Changing an antibody Fv against NusA, step by step

The target was the probable transcription termination protein NusA from Halococcus morrhuae.

Target sequence: MRVTLSDTALRHIALFEDVTGASAVDCLVDDDRVCFLVATGEMSDAIGPDGTTVEQVEERLDKRVSLVENADTAELFVANALAPAVVHNVTISENASTVAYAEVDRADTGVAIGRDGETIETARRLAERQFDIDDIELA

Starting Fv, with heavy (HC) and light (LC) chains each numbered sequentially: VH: EVQLVQSGAEVKKPGSSVKVSCKASGYTFSRYNIGWVRQAPGQGLEWMGYIPPSLGITPYAQKFQGRVTITADESTTTAYMELSGLTSDDTAVYYCAREYYGSGFDYWGQGTTVTVSS VL: EIVLTQSPDFQSVTPKEKVTITCRASQRIGGYLHWYQQKPDQPPKLLIKFADKSISGVPSRFSGSGSGTDFTLTINGLEAEDAGTYYCQQSYRTPYTFGPGTKVDIK

The predicted pose of the binder on its target:
């Protein structure tokens, strides 16, 4: 599925790719942060040694940056978007709406939600854009 | 090879309009913005605006707002800049240039001289 | 709109010397700053993108630095063919803006 990228998102991707050498397939832009959906297998390039490359991206964007690794299946994608929370299983239900049920390790529920809900909300936005998933529920 | 080839020099009377073309080749036209930059004799570079290939919304520098129109035709891979209400202050070389979304203008047209005189 | 200023306006420099050109933005622009060289009767040529990223085919004596509001273009070991005018340009926000230029001559 092709996603529509805003002019601002494309400008951030251009900088990200030049700084990191990794490819971004999607980009969510908020007032104080940016999330890049990084091409599969390219997270180490995006992060760099001891996180120095992604820190350079943060300096150049003057925003907090988070990274999610892309995946070919909805289940793996949802698990990646909730990292570093341990996800035991993801089940996709397709009834009146499409909902991903992520079975997250009990100790990691807070990690999966993230500060002010940022992680779970980012995961929901990416999953909707990439897989037409309407919601993510933590089970 | 990436090329941007512009239409030829123009001599115009005050109050008229000019439309400069910029034919792009050697790359996927729809992946890059085309910007327009002018330079009056002995002066610096002045950004006028650009056209993104997918949106149709064209940002313009405030100085030219209301007088400039930038368009593109994907079927001919050609961008156009039209400037109306010309005065002698509009005498300049007009360049088109491509950019990948804020990455700098990496290829430039040869320039089109527009002379506005009575 | 974001105003860029450049310093100096003009330099006359002996070959092999180091040239330093500064660009200051009226507000923070992160790393969205590019440098161009323009020789007489030619279009500008992109030298450095995103403050410090090199461009294929541009000699290694050209380098850029800076972030935020203060940026520097450095030519380490000026050559005769480097004579021309140098411009900074921001792409942080539309409208894009250029600095006024710095003319570099060879003594």
């Amino acid at each position: 599925m092709r996603v529509t990228l805003s002019d601002t998102a494309l400008r951030h991707i251009a900088l990200f790719e030049d700084v990191t050498g990794a490819s971004a397939v999607d980009c969510l832009v908020d007032d104080d942060r940016v999330c890049f959906l990084v091409a599969t297998g390219e997270m180490s390039d995006a992060i760099g040694p001891d996180g120095t490359t992604v820190e350079q991206v943060e300096e150049r964007l003057d925003k907090r940056v988070s990274l999610v690794e892309n995946a070919d299946t909805a289940e793996l994608f949802v698990a990646n978007a909730l990292a570093p929370a341990v996800v035991h299983n993801v089940t996709i239900s397709e009834n009146a709406s499409t909902v991903a049920y992520a079975e997250v390790d009990r100790a990691d529920t807070g990690v999966a939600i993230g500060r002010d809900g940022e992680t779970i909300e980012t995961a929901r936005r990416l999953a909707e854009r990439q897989f037409d998933i309407d919601d993510i529920e933590l089970a | 090879e990436v090329q941007l080839v512009q239409s030829g020099a123009e001599v115009k009377k005050p109050g008229s309009s000019v439309k400069v073309s910029c034919k792009a080749s050697g790359y996927t036209f729809s992946r890059y913005n085309i910007g327009w930059v002018r330079q009056a004799p002995g002066q610096g570079l002045e950004w006028m605006g650009y056209i993104p290939p997918s949106l149709g919304i064209t940002p313009y520098a405030q100085k030219f707002q209301g007088r400039v129109t930038i368009t593109a035709d994907e079927s001919t891979t050609t961008a156009y800049m039209e400037l109306s209400g010309l005065t002698s202050d509009d005498t300049a070389v007009y360049y088109c240039a491509r950019e990948y979304y804020g990455s700098g203008f990496d290829y430039w047209g040869q320039g089109t001289t527009v002379t506005v005189s009575s | 709109e974001i105003v860029l200023t450049q310093s100096p306006d003009f330099q006359s420099v002996t070959p092999k010397e180091k040239v330093t050109i500064t660009c200051r933005a009226s507000q923070r622009i992160g790393g969205y700053l590019h440098w161009y060289q323009q020789k007489p009767d030619q279009p500008p040529k992109l030298l450095i993108k995103f403050a410090d990223k090199s461009i294929s085919g541009v000699p290694s004596r050209f380098s850029g630095s800076g972030s935020g509001t203060d940026f520097t273009l450095t030519i380490n070991g000026l050559e005769a063919e480097d004579a021309g005018t140098y411009y900074c340009q921001q792409s942080y926000r539309t409208p894009y803006t250029f600095g006024p230029g710095t003319k570099v001559d060879i003594k």

All structures and binding outcomes here were predicted by a computer model, and none was measured.

The first step, HC Tyr101Glu, scored below the starting sequence. In CDR-H3, the tyrosine had rested against the target's helical residues Leu10 and Arg11; with glutamate, the model could not place the antibody reliably. A short, charged side chain was probably a poor substitute for a ring covering leucine, and the tyrosine stayed.

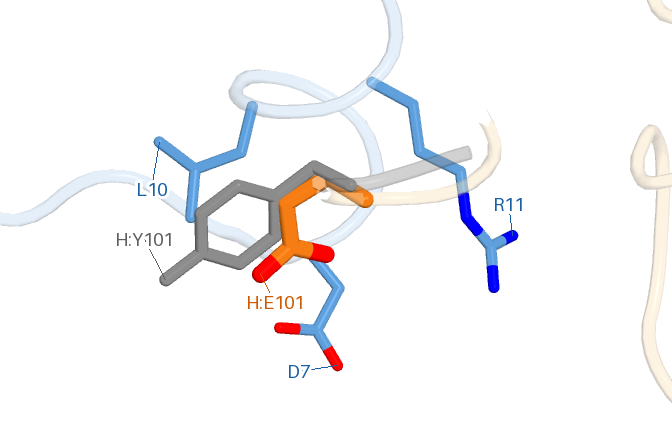
HC Tyr101Glu beside target Asp7, Leu10 and Arg11, with the old side chain in gray, the new one in orange and target residues in blue. The close-ups each come from a single predicted structure, whose polar contacts are dashed; the text counts only contacts that most of the models share.

LC Arg93Glu improved predicted binding and became the parent sequence for the next step. Both side chains at this CDR-L3 position only grazed target Arg11. Nearby, LC Tyr32 gained packing against that arginine, while LC Tyr96 and the backbone of LC Tyr92 lost hydrogen bonds to it. These contacts did not clearly explain the gain, though a negative charge may have suited the surroundings of Arg11 better than a positive one.

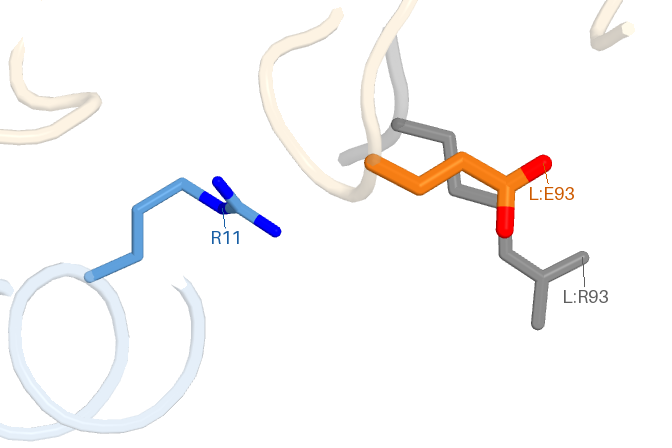
LC Arg93Glu next to target Arg11.

HC Pro52Ile + Ile57Arg, both in CDR-H2, ranked far higher than the parent sequence and were carried forward. Neither old residue had made steady contact with NusA. HC Ile52 now brushed target Asp7 and Leu10, while HC Arg57 formed a salt bridge with Asp7, lay against Ser6 and hydrogen-bonded to the backbone of Leu5. Arginine's long reach and charged, hydrogen-donating tip seemed well matched to this patch, but the paired changes could not be credited separately.

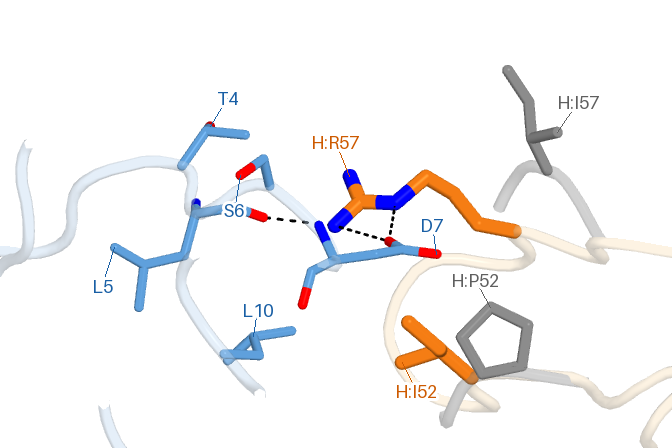
HC Pro52Ile + Ile57Arg with target Thr4, Leu5, Ser6, Asp7 and Leu10.

With LC Gly31Tyr, predicted binding was essentially unchanged, and the parent sequence stood. The CDR-L1 glycine had shared a backbone-to-backbone hydrogen bond with target Arg60, whereas tyrosine packed against that residue. HC Tyr100 and LC Phe50 gained contact with target Glu17 and Ala14, respectively, but LC Arg28 lost its salt bridge to target Asp62 and LC Tyr32 its packing with target Leu61. The gains and losses may have cancelled.

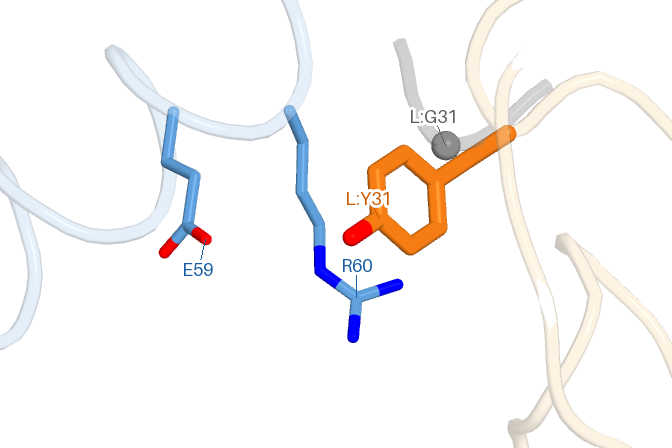
LC Gly31Tyr beside target Glu59 and Arg60.

HC Ile52Gly was predicted to be harmless, ranking about level, and was not kept. The isoleucine's light contact with target Asp7 and Leu10 disappeared. Among other adjustments, HC Arg57 traded its hydrogen bond to target Leu5 for packing against Asp7, and HC Tyr50 lost a hydrogen bond to target Arg11. The isoleucine side chain thus looked dispensable, pointing to HC Arg57 as the source of the earlier gain, although removing the proline could also have mattered.

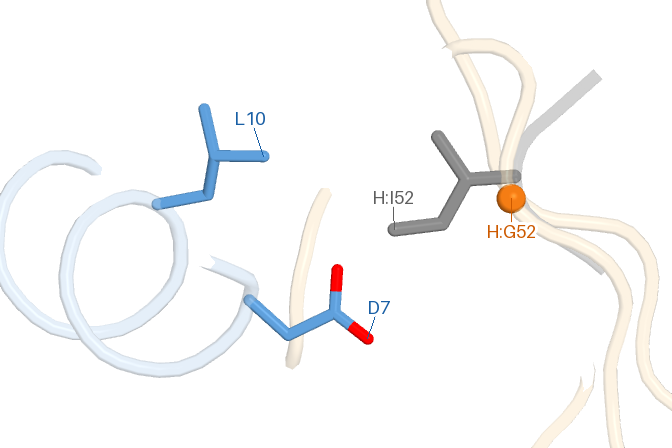
HC Ile52Gly near target Asp7 and Leu10.

LC Gly31Ser outperformed the parent sequence in silico and replaced it. Serine preserved glycine's backbone hydrogen bond with target Arg60 and added packing against the same residue. A small side chain apparently supplied extra contact without the losses nearby that had accompanied tyrosine.

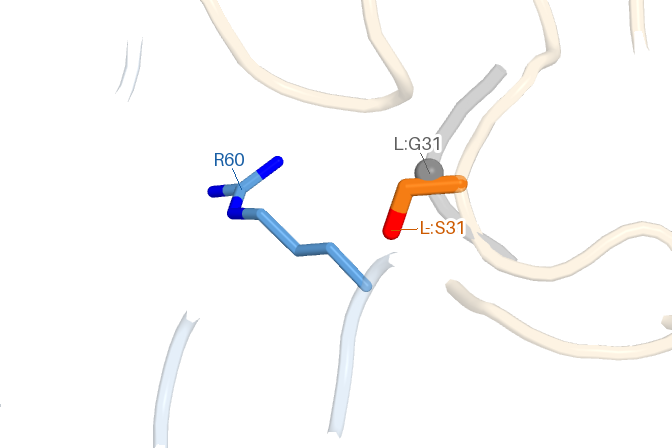
LC Gly31Ser with target Arg60.

One position earlier in CDR-L1, LC Gly30Tyr scored far below the parent sequence and was dropped. Glycine had only skimmed target Arg60 and Asp62, yet the variant had no dependable binding position. The ring may have lacked room, or the loop may have needed a backbone shape that glycine adopts easily.

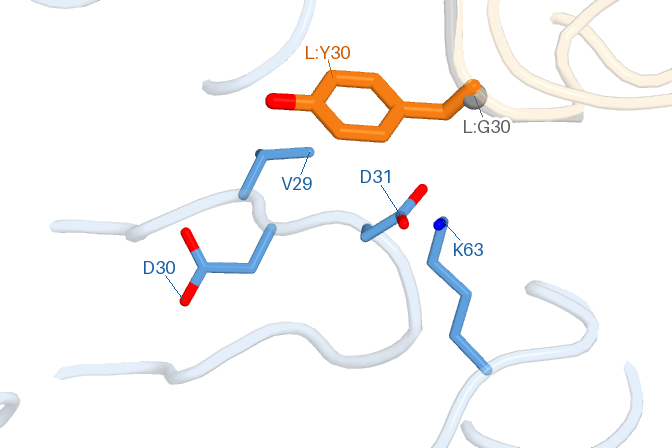
LC Gly30Tyr, with the parent overlaid on the variant's pose and target Val29, Asp30, Asp31 and Lys63 drawn.

Predicted binding was greatly reduced by LC Ser31Gln + Phe50Arg, so neither change was retained. LC Ser31 had held target Arg60, while LC Phe50, in CDR-L2, had covered target Leu15 and Asp18 and bonded to Arg60 through its own backbone. The new complex was too uncertain to read. Replacing a ring over leucine with a positive charge near Arg60 was a plausible cause, but the glutamine could have contributed.

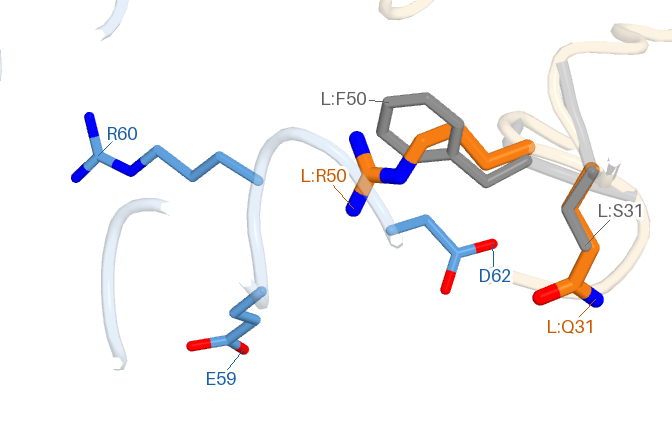
LC Ser31Gln + Phe50Arg with target Glu59, Arg60 and Asp62, the parent superimposed on the variant's pose.

The next step, LC Arg28Leu, ranked far lower and was set aside. This CDR-L1 arginine had formed a salt bridge with Asp62 in a target loop, which leucine could not do, and the model found no convincing arrangement. The charge pair probably mattered, though its loss alone was an incomplete explanation: LC Gly31Tyr had also lost it and ranked level.

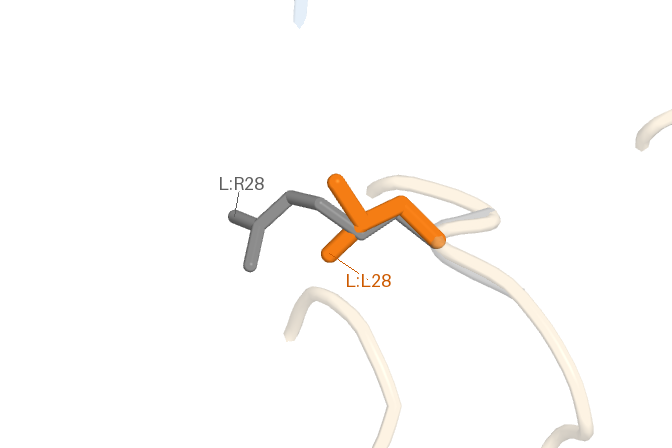
LC Arg28Leu, with the parent overlaid on the variant's pose and no target residue near enough to draw.

HC Arg57Leu + Ser103Phe underperformed badly in silico, leaving the parent sequence in place. HC Leu57 touched target Leu10 instead of bonding to Leu5 and Asp7. In CDR-H3, HC Ser103 had only brushed target Ala14, whereas phenylalanine pressed against Leu15 and Arg60. The antibody shifted: HC Tyr50 lost its hydrogen bonds to target Asp7 and Arg11, HC Tyr100 left Ala14, and HC Arg31 paired with target Asp18 while approaching the like-charged Arg60. The lost arginine, the added bulk or both could have been responsible.

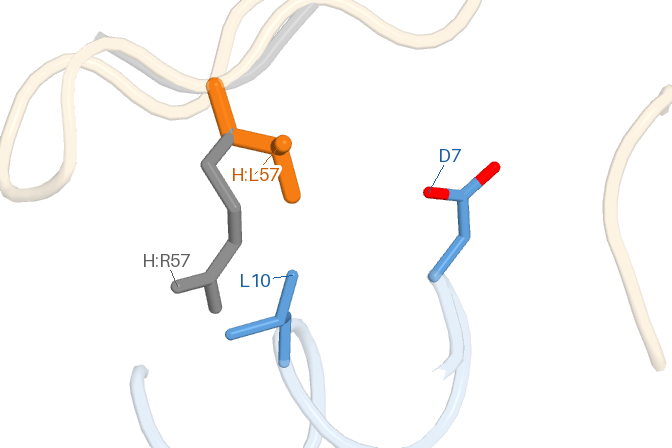
HC Arg57Leu near target Asp7 and Leu10, with the parent superimposed on the variant's pose.

HC Pro59Arg + LC Phe50Tyr scored above the parent sequence, and both changes were adopted. In CDR-H2, proline had scarcely reached target Asp7, but arginine packed against it and formed a salt bridge. LC Tyr50 kept the phenylalanine's contacts with target Leu15, Asp18 and Arg60. The added charge pair was the more visible explanation, although neither change was tested alone.

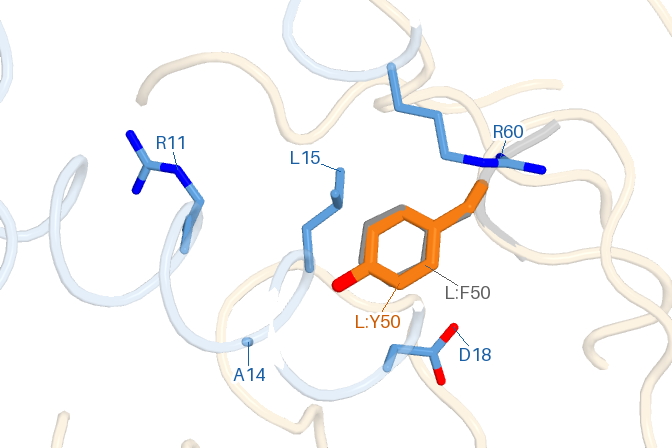
LC Phe50Tyr among target Arg11, Ala14, Leu15, Asp18 and Arg60.

HC Ile52Arg was predicted to be harmful and was not carried forward. Where isoleucine had made only glancing contact, arginine formed a salt bridge with target Asp7, bonded to the Leu5 backbone and lay against Leu10. Some packing was gained elsewhere too. However, HC Arg57 lost its own bond to Leu5, HC Arg59 its packing with Asp7, and LC Tyr32 its bond to the backbone of target His12. Another arginine probably competed for partners already engaged and crowded the loop with positive charge.

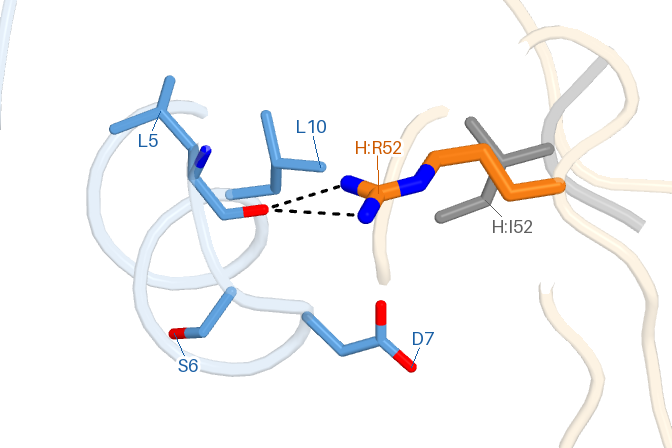
HC Ile52Arg with target Leu5, Ser6, Asp7 and Leu10.

LC Tyr50Gln sharply reduced predicted binding, so tyrosine remained. Its ring had lain over target Leu15 and Asp18, and with glutamine the antibody could not be positioned with any certainty. This single change supported the idea that the site needed a broad aromatic surface, which a flexible polar side chain could not provide.

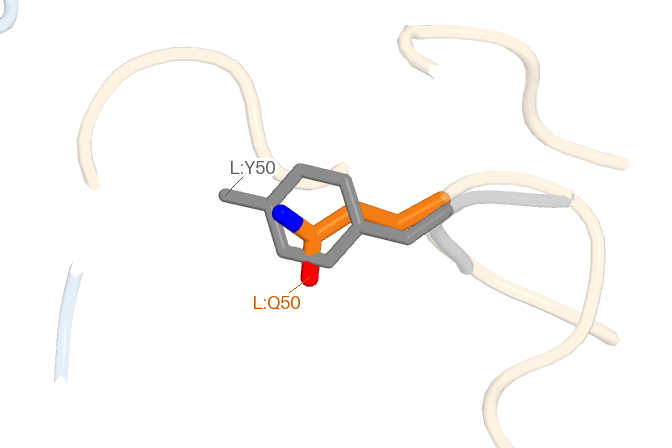
LC Tyr50Gln, with the parent laid over the variant's pose and no target residue within drawing distance.

LC Ser31Tyr + Glu93Gln ranked lower, and the parent sequence was kept. LC Tyr31 preserved serine's backbone bond and packing with target Arg60 and added a hydrogen bond and packing with Glu59. LC Gln93, like glutamate, only grazed target Arg11. Elsewhere, LC Tyr32 lost its bond to the target His12 backbone, and LC Lys53 lost packing with target Asp18 while moving away from Arg60. Bulk at LC position 31 or the missing charge at LC position 93 may have outweighed the new contacts.

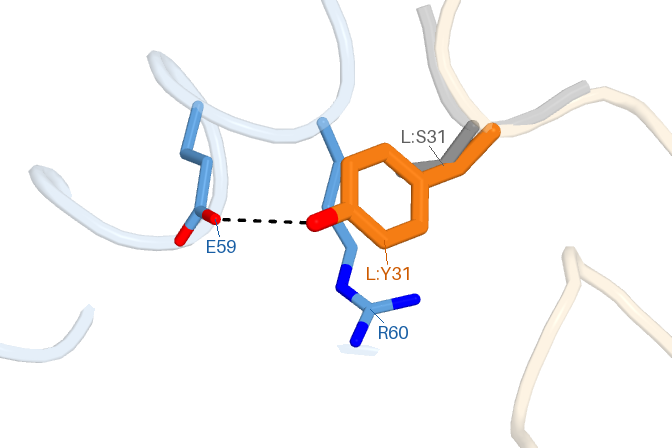
LC Ser31Tyr beside target Glu59 and Arg60.

The best design overall carried HC Pro52Ile + Ile57Arg + Pro59Arg and LC Gly31Ser + Phe50Tyr + Arg93Glu. It ranked far higher than the start, with a confidently predicted interface.

Its sequence: VH: EVQLVQSGAEVKKPGSSVKVSCKASGYTFSRYNIGWVRQAPGQGLEWMGYIIPSLGRTRYAQKFQGRVTITADESTTTAYMELSGLTSDDTAVYYCAREYYGSGFDYWGQGTTVTVSS VL: EIVLTQSPDFQSVTPKEKVTITCRASQRIGSYLHWYQQKPDQPPKLLIKYADKSISGVPSRFSGSGSGTDFTLTINGLEAEDAGTYYCQQSYETPYTFGPGTKVDIK

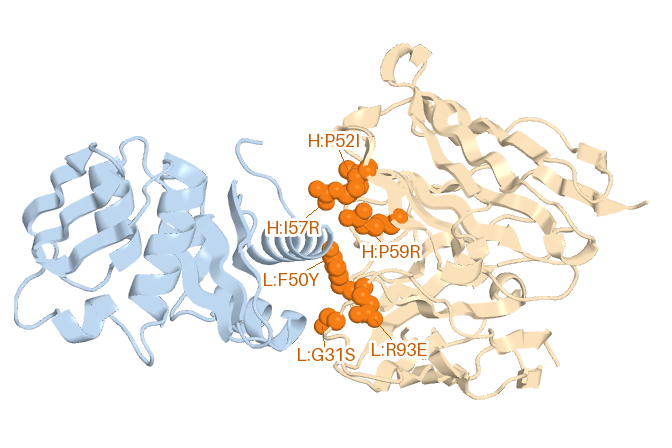
The whole final complex, with NusA in pale blue, the Fv in pale orange and side chains that differ from the start as orange spheres.

The predictions favored aromatic residues over the target's exposed leucines, surrounded by complementary charges. The preferred rings were HC Tyr101 on target Leu10 and phenylalanine or tyrosine at LC position 50 on Leu15. The preferred charges were HC Arg57 and Arg59 at target Asp7, LC Arg28 at Asp62, and LC Glu93 near Arg11. Small residues suited CDR-L1, with glycine at LC position 30 and serine at 31. HC Tyr50 and Tyr100 and LC Tyr32 and Tyr96 also lined the modelled interface, as did salt bridges from LC Lys49 and Lys53 to target Asp18 and from LC Asp52 to Arg60, but none of these residues was varied.

The predictions disfavored replacing the tested rings with polar or charged side chains, removing the arginine at LC position 28, adding bulk at LC position 30, and crowding another arginine into HC position 52. Leucine at HC position 57 combined with phenylalanine at 103 also fared poorly. Extra contacts were often of no predicted benefit when they displaced existing ones.